# Swapping residues in a minibinder against a nickel-type superoxide dismutase maturation protease

The target is the nickel-type superoxide dismutase maturation protease from Candidatus Terrybacteria, or possibly one domain of it.

Target sequence: MLRRFRVEGHSMEPCFRWGDRVLVERWSFTKRWPREGEVVAVRHPFRRERVLIKRVACVWEDGQCFVIGENPSDSHDSRHFGAVQREDVIGRVWFRY

Starting minibinder: QEIIIILIKLLEKIQDLIAAVENLRRKLRRRKKNGKDPDEAIKIAKKILKELNEIGQIIIEKIGSDPKLPEEFPKIMRQREDKEDEDTVKAE

Predicted starting complex, target first:
Amino acid sequence: MLRRFRVEGHSMEPCFRWGDRVLVERWSFTKRWPREGEVVAVRHPFRRERVLIKRVACVWEDGQCFVIGENPSDSHDSRHFGAVQREDVIGRVWFRY
Amino acid sequence: QEIIIILIKLLEKIQDLIAAVENLRRKLRRRKKNGKDPDEAIKIAKKILKELNEIGQIIIEKIGSDPKLPEEFPKIMRQREDKEDEDTVKAE
């Protein structure tokens, strides 16, 4: 599946800034789990309507992802809400445009 | 250059087909209670979804191996912009 998003917020600076547009693809994750260093769109584990953009820091054996923002002083991520379940990973950021 | 544009268009068509087949599969499951047994049609829809996803994976991998893509892709996406399909992702 291929989805377009506009970035809002500062937790991924300097890599992604407010107003950046990203193309997210999920086809890679039908054959493999996310890898460390990939930027992903994930559904917030507790606020299910909210989609976050974060970088994968760790992947567990069961496919859970520990995700962290690039801007540590301005990021609410797995350090606050824990690892994200595999089914909550929407896809990986394929391109910024 | 032209090949990348064609592959992107194919990905979009594949996504449209996946959505259409998923909708059909949902309708078939609802009609199962009407005295007909659509199990063969549901199995065919599932197989079609599997094949479409495999084609999508192959195309994603092929595009990802192109060293020119970071330069060309933003130009292509801006020409094809469709604001109706854009959602928001939070960098919070």
């Amino acid at each position: 599946m291929l989805r377009r998003f506009r970035v809002e917020g500062h937790s991924m600076e300097p890599c992604f800034r407010w107003g950046d547009r990203v193309l997210v693809e999920r086809w890679s994750f039908t054959k493999r789990w996310p890898r460390e260093g990939e930027v992903v769109a994930v559904r917030h584990p507790f606020r299910r309507e909210r989609v976050l953009i974060k970088r994968v820091a760790c992947v567990w054996e069961d496919g859970q992802c520990f995700v962290i923002g690039e801007n540590p002083s301005d990021s609410h991520d797995s350090r606050h809400f824990g690892a994200v379940q595999r089914e909550d990973v929407i896809g990986r950021v394929w391109f910024r445009y | 250059q032209e090949i990348i544009i064609i592959l992107i268009k194919l990905l979009e068509k594949i996504q449209d087909l996946i959505a259409a087949v998923e909708n059909l599969r949902r309708k078939l499951r609802r009609r199962k209670k009407n005295g007909k047994d659509p199990d063969e049609a549901i199995k065919i829809a599932k197989k079609i979804l599997k094949e479409l996803n495999e084609i999508g994976q192959i195309i994603i991998e092929k595009i990802g191996s192109d060293p020119k893509l970071p330069e060309e892709f933003p130009k292509i996406m801006r020409q094809r912009e469709d604001k109706e399909d854009e959602d928001t992702v939070k960098a919070e």

All structures and effects on binding described here are computed, not measured.

## 1. p.Ile14Phe/p.Ile63Ala/p.Glu86Asp/p.Val89Leu

These swaps are predicted to impair binding. In the parent sequence, Val89 nestles against the target's Phe5, Val7, Val51, Leu52 and Ile53, Ile63 rests on target Trp94, and Glu86 pairs with target Arg6 and Arg21. The variant has no reliable pose, so the cause stays open.

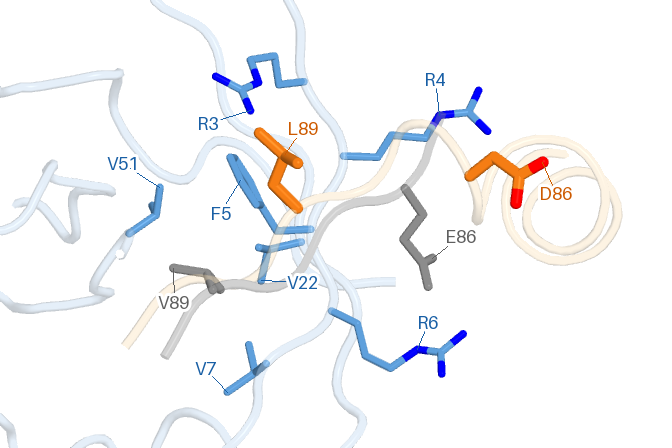
Binder swaps p.Val89Leu and p.Glu86Asp, laid onto the earlier pose near target Phe5, Arg6 and Val51, with old side chains gray, new ones orange and target residues blue. Here and below, any dashes link polar atoms that lie close in one sampled model; the discussion ignores those that don't recur across predictions.

## 2. p.Gln57Leu/p.Asp87Pro

Predicted binding is improved, and both swaps are kept. In helix 2, Leu57 trades a hydrogen bond to target Thr30 for packing against target Trp27, a natural partner for leucine. In the binder's tail, Pro87 gives up a salt bridge to target Arg3 and a backbone bond to Arg4, but still touches Phe5. Either swap could drive the gain.

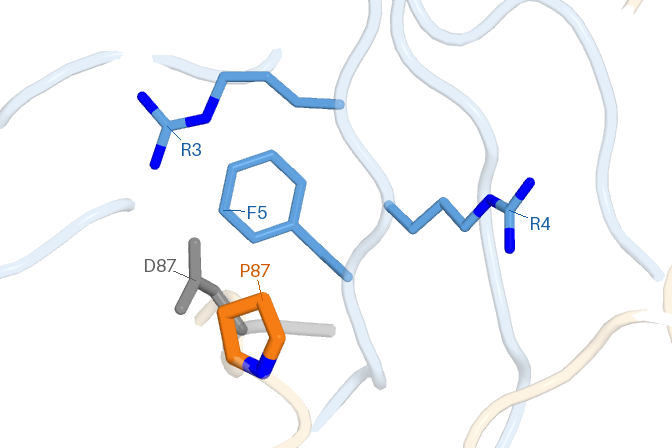
Binder swap p.Asp87Pro beside target Arg3, Arg4 and Phe5.

## 3. p.Ile18Gln/p.Ile60Arg/p.Phe73Tyr/p.Ala91Glu

The result is a predicted loss. Binder Ile18 and Ile60 had packed against target Trp27, Phe73 against Leu23 and Phe95, and Ala91 against Gly9, Ser11 and Met12. Each swap adds polarity or charge at a packing site, a plausible cost, though no trustworthy pose emerges to confirm it.

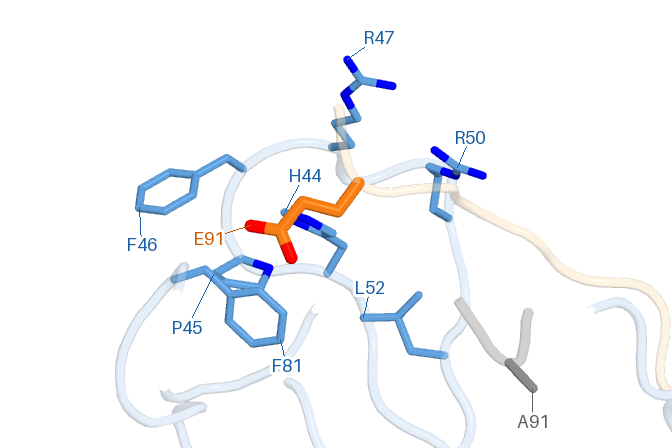
Binder swap p.Ala91Glu, laid onto the earlier pose near target Arg47, Arg50 and Leu52.

## 4. p.Lys90Arg

Predicted binding is essentially unchanged, and the parent sequence stays. The binder's arginine loses lysine's salt bridge to target Glu8 and lies against the like-charged Arg50. Backbone hydrogen bonds to target Val51 and Ile53 persist, and may matter more than the side chain.

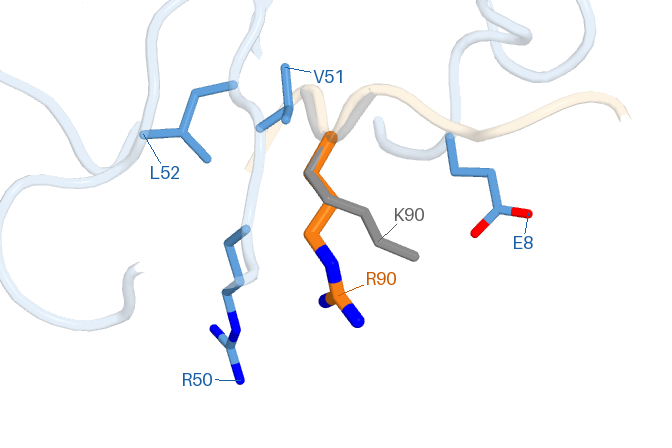
Binder swap p.Lys90Arg with target Glu8, Arg50, Val51 and Leu52.

## 5. p.Glu81Asp/p.Ala91Ile

This pair is predicted to improve binding and is carried forward. Binder Asp81, in helix 3, keeps the salt bridge to target Arg21, adds one to Arg4 and hydrogen-bonds to Tyr97.

Binder Ile91 takes over the site Val89 held, contacting target Phe5, Val7, Ala41, Val51, Leu52 and Ile53 while its backbone pairs with Arg6 and Glu8. The tail has evidently slid by two residues. Isoleucine may fill this greasy pocket better, but neither swap is tested alone.

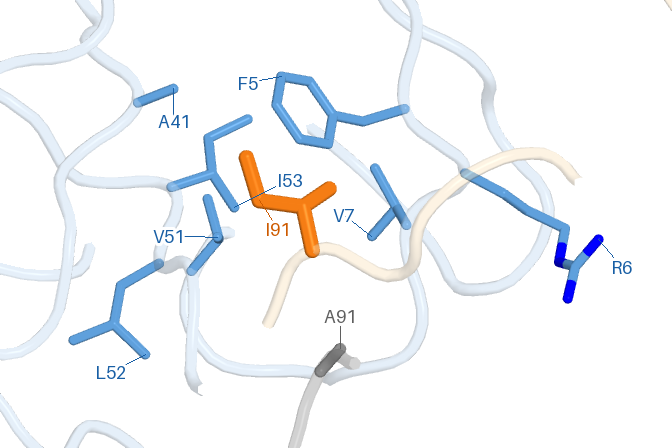
Binder swap p.Ala91Ile among target Phe5, Val7, Ala41 and Ile53, with the old binder laid onto the new pose.

## 6. p.Leu11Phe/p.Ile18Met/p.Arg78Tyr/p.Lys90Leu

Predicted binding is sharply reduced. Binder Leu11 and Ile18 had leaned on target Trp27, Arg78 had hydrogen-bonded to the backbone of target Gly19 and Tyr97, and Lys90 had touched target Glu8. Without a dependable pose, no single swap can be blamed.

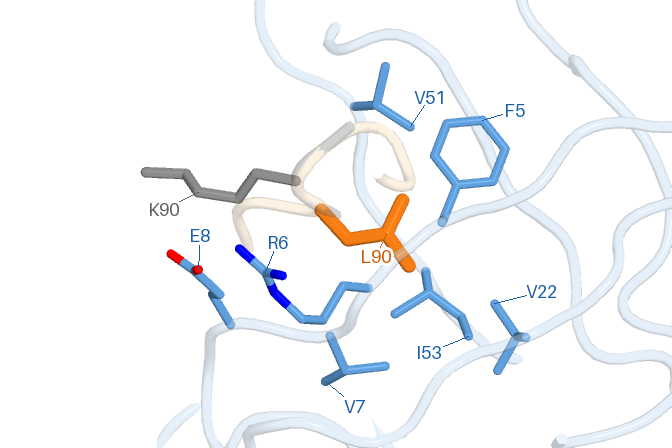
Binder swap p.Lys90Leu near target Arg6, Val7 and Glu8.

## 7. p.Gly64Leu/p.Asp81Thr

A large predicted loss follows, with no convincing pose. Binder Gly64 had a backbone hydrogen bond to target Trp94, a close approach that leucine might obstruct. Threonine also removes the charge that paired binder Asp81 with target Arg4 and Arg21, although this trial cannot show whether that matters.

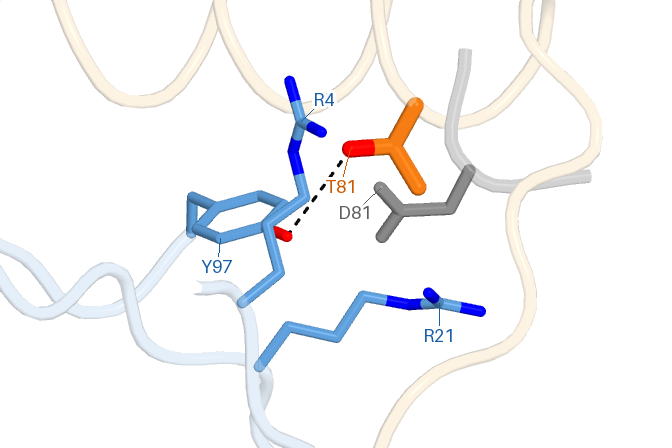
Binder swap p.Asp81Thr with target Arg4, Arg21 and Tyr97.

## 8. p.Gln15Trp/p.Arg78Asn

Together these are predicted to be very harmful. Binder Gln15 had hydrogen-bonded to the backbone of target Met1 and Leu2, a role bulky tryptophan is poorly shaped for. Asparagine may be too short to copy binder Arg78's bonds to target Gly19 and Tyr97. Both ideas are inferences, as the variant cannot be placed reliably.

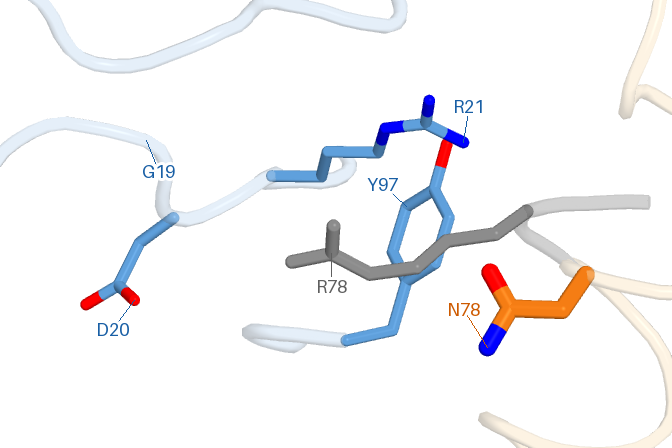
Binder swap p.Arg78Asn near target Gly19, Arg21 and Tyr97.

## 9. p.Met77Gln

This lone swap is predicted to impair binding greatly. Binder Met77 packed against target Tyr97, whereas glutamine only grazes target Arg4. The pose moves, and binder Pro67 and Leu69 leave target Phe95. Since the two side chains are similar in size, methionine's nonpolar character probably helps seat helix 3.

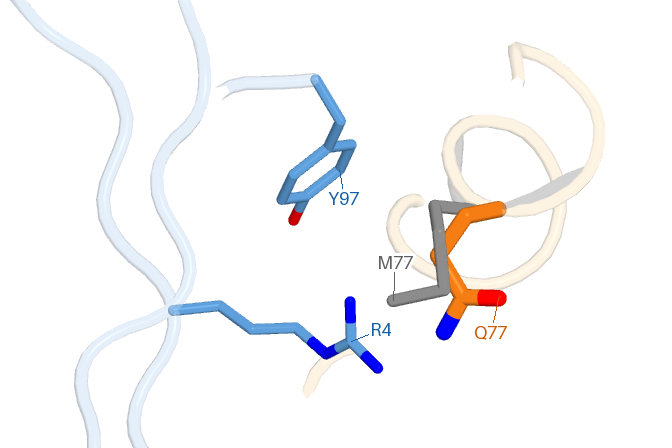
Binder swap p.Met77Gln beside target Arg4 and Tyr97.

## 10. p.Leu57Phe/p.Glu92Gln

The pair is predicted to be harmless but no real help, and is not kept. Binder Phe57 retains leucine's contacts with target Trp27 and Lys31 and adds Ser28. Binder Gln92 loses a salt bridge to target Arg50 but preserves backbone bonds to Ser11 and Val51.

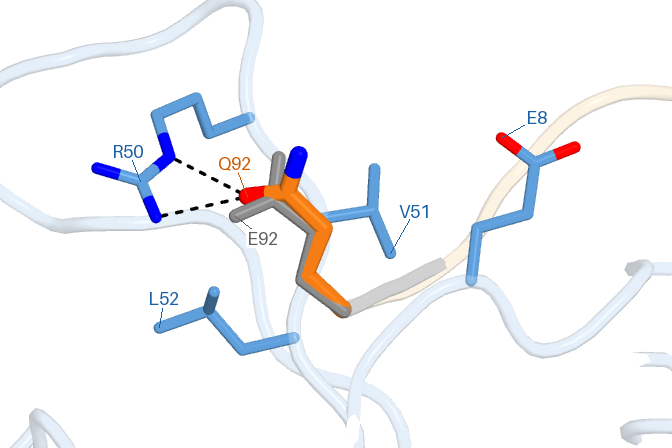
Binder swap p.Glu92Gln with target Glu8, Arg50 and Val51.

## 11. p.Leu69Trp/p.Asp81Val

A predicted gain makes this the new parent sequence. Binder Trp69 spans target Trp94 and Phe95, where leucine reached only Phe95. Binder Val81 replaces salt bridges with packing against target Arg21 and Tyr97, so an acid is not essential there. Broader nonpolar contact may explain the gain, though binder Glu54 also forms a salt bridge with target Lys31.

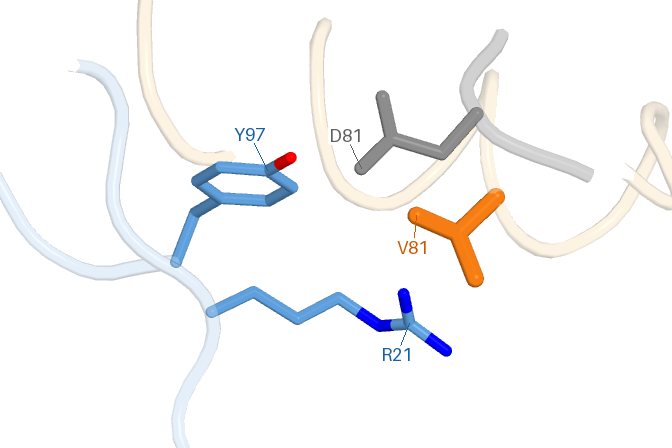
Binder swap p.Asp81Val against target Arg21 and Tyr97, with the old binder laid onto the new pose.

## 12. p.Glu54Asn

Predicted binding is greatly reduced. Shorter and uncharged, binder Asn54 hardly reaches target Lys31, and the salt bridge disappears. That pairing appears valuable in this parent sequence, although an earlier one managed without it.

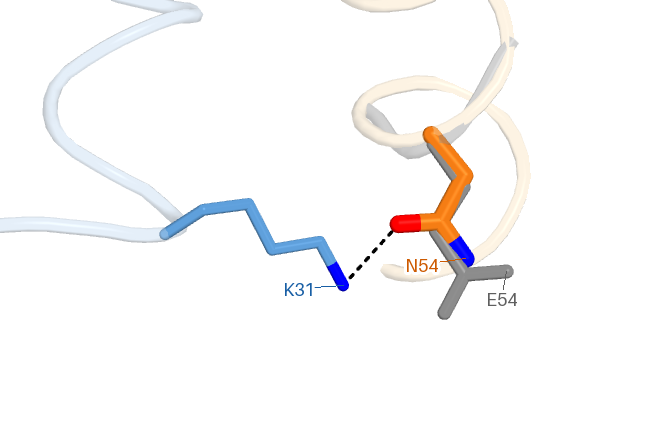
Binder swap p.Glu54Asn beside target Lys31.

## 13. p.Ile60Ala/p.Glu86Asn

The outcome is a steep predicted loss. Binder Ile60 had packed against target Glu25, Trp27 and Trp94, and alanine would probably leave a gap. Asparagine cannot sustain binder Glu86's salt bridge to target Arg4. No credible pose is available to help separate these effects.

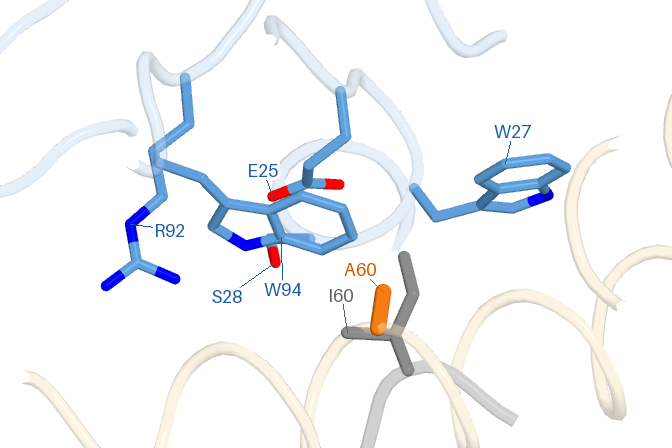
Binder swap p.Ile60Ala among target Glu25, Trp27 and Trp94.

## 14. p.Glu92Gln

Predicted binding is about unchanged, so the parent sequence stands. Binder residue 92 again loses its salt bridge to target Arg50 while keeping backbone bonds to Ser11 and Val51. Tested alone, its side-chain charge looks dispensable.

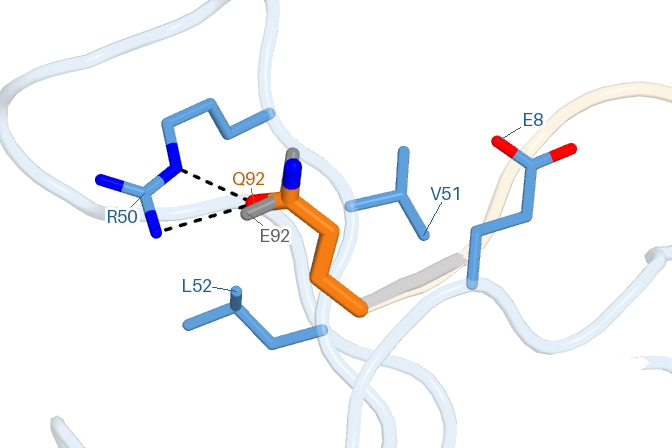
Binder swap p.Glu92Gln near target Arg50, Val51 and Leu52.

## 15. p.Val89Asp

This swap is predicted to be helpful and is retained. Since the tail slid, binder residue 89 has been outside the hydrophobic pocket. Aspartate keeps the contact with target Phe5 and the backbone bond to Arg6, and adds a salt bridge to Arg3, the likely source of the gain. Asp87 made the same bridge in the starting design.

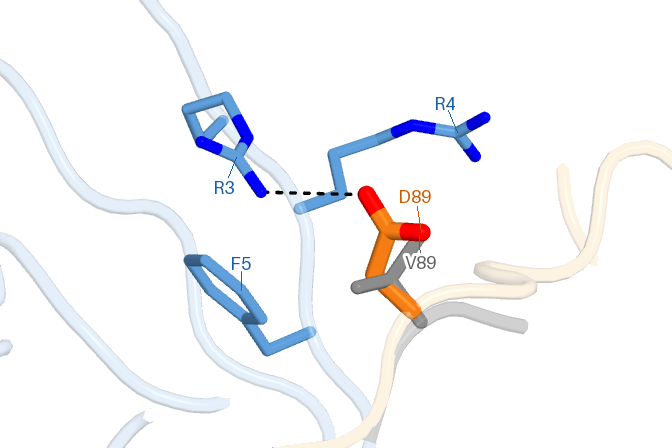
Binder swap p.Val89Asp with target Arg3, Arg4 and Phe5.

## 16. p.Pro70Met/p.Asp85Gly/p.Glu86Pro/p.Glu92Gln

Predicted binding is improved, and all of these swaps join the parent sequence. Binder Met70 packs against target Trp94, where proline had no stable contact. Gly85 and Pro86 surrender salt bridges to target Arg4 and Arg21, while neighboring Pro87 gains contact with target Arg6. Gln92, neutral on its own earlier, keeps its backbone bonds. New packing or a reshaped tail could be responsible.

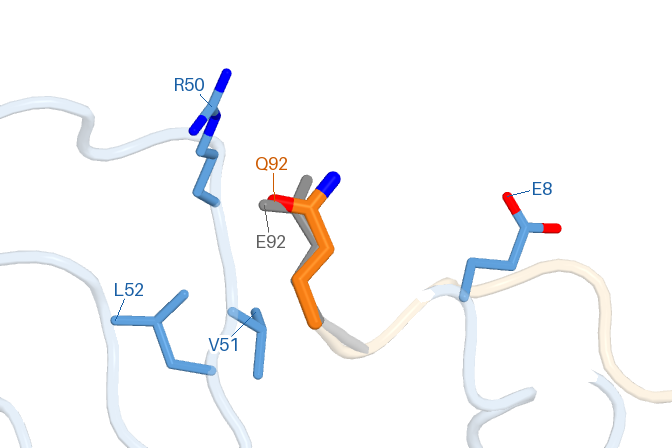
Binder swap p.Glu92Gln alongside target Glu8, Arg50 and Leu52.

## 17. p.Glu54Asn/p.Gly56Ala

These swaps are predicted to impair binding and are dropped. Binder Ala56 rests on target Trp27, which glycine only brushed, but Asn54 again loses the salt bridge to target Lys31. Given trial 12, that broken pairing is the likelier cause.

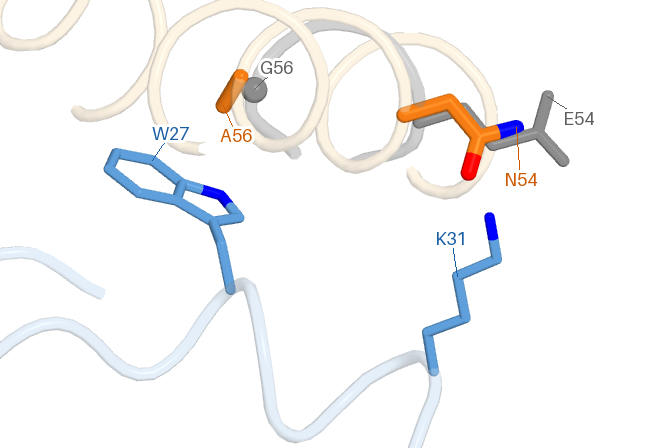
Binder swaps p.Glu54Asn and p.Gly56Ala beside target Trp27 and Lys31.

## What this target wants from a binder

The best design comes from trial 16, with a confidently modelled interface and predicted binding far better than at the start.

Final sequence: QEIIIILIKLLEKIQDLIAAVENLRRKLRRRKKNGKDPDEAIKIAKKILKELNEIGLIIIEKIGSDPKWMEEFPKIMRQRVDKEGPPTDKIQ

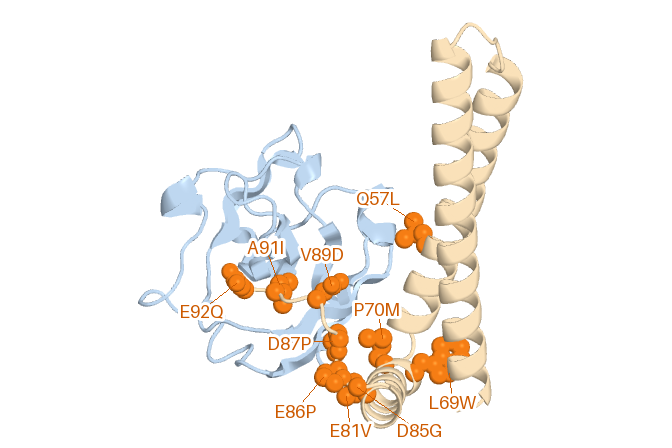
The final complex, with the target pale blue, the binder pale orange and side chains that differ from the start as orange spheres.

The predictions favor substantial nonpolar side chains over the target's aromatic surface. Binder Leu11, Ile14, Ile18, Leu57 and Ile60 surround target Trp27, while Ile63, Met70, Phe73, Met77 and Val81 cover the stretch from Trp94 to Tyr97.

They also favor a tail that pairs its backbone with the target's Arg6, Glu8 and Val51, and places a branched hydrophobic residue, here Ile91, in the pocket lined by Phe5, Val7 and Ile53.

Charge is favored selectively. Single swaps support acids at binder positions 54 and 89, facing target Lys31 and Arg3, while improved designs do without them at 81, 85, 86 and 92. The clearest things to avoid are a polar glutamine at 77 and an uncharged asparagine at 54. Shrinking or charging Ile60, enlarging Gly64 and replacing Gln15 or Arg78 also look risky, though those predicted losses all involve several swaps at once.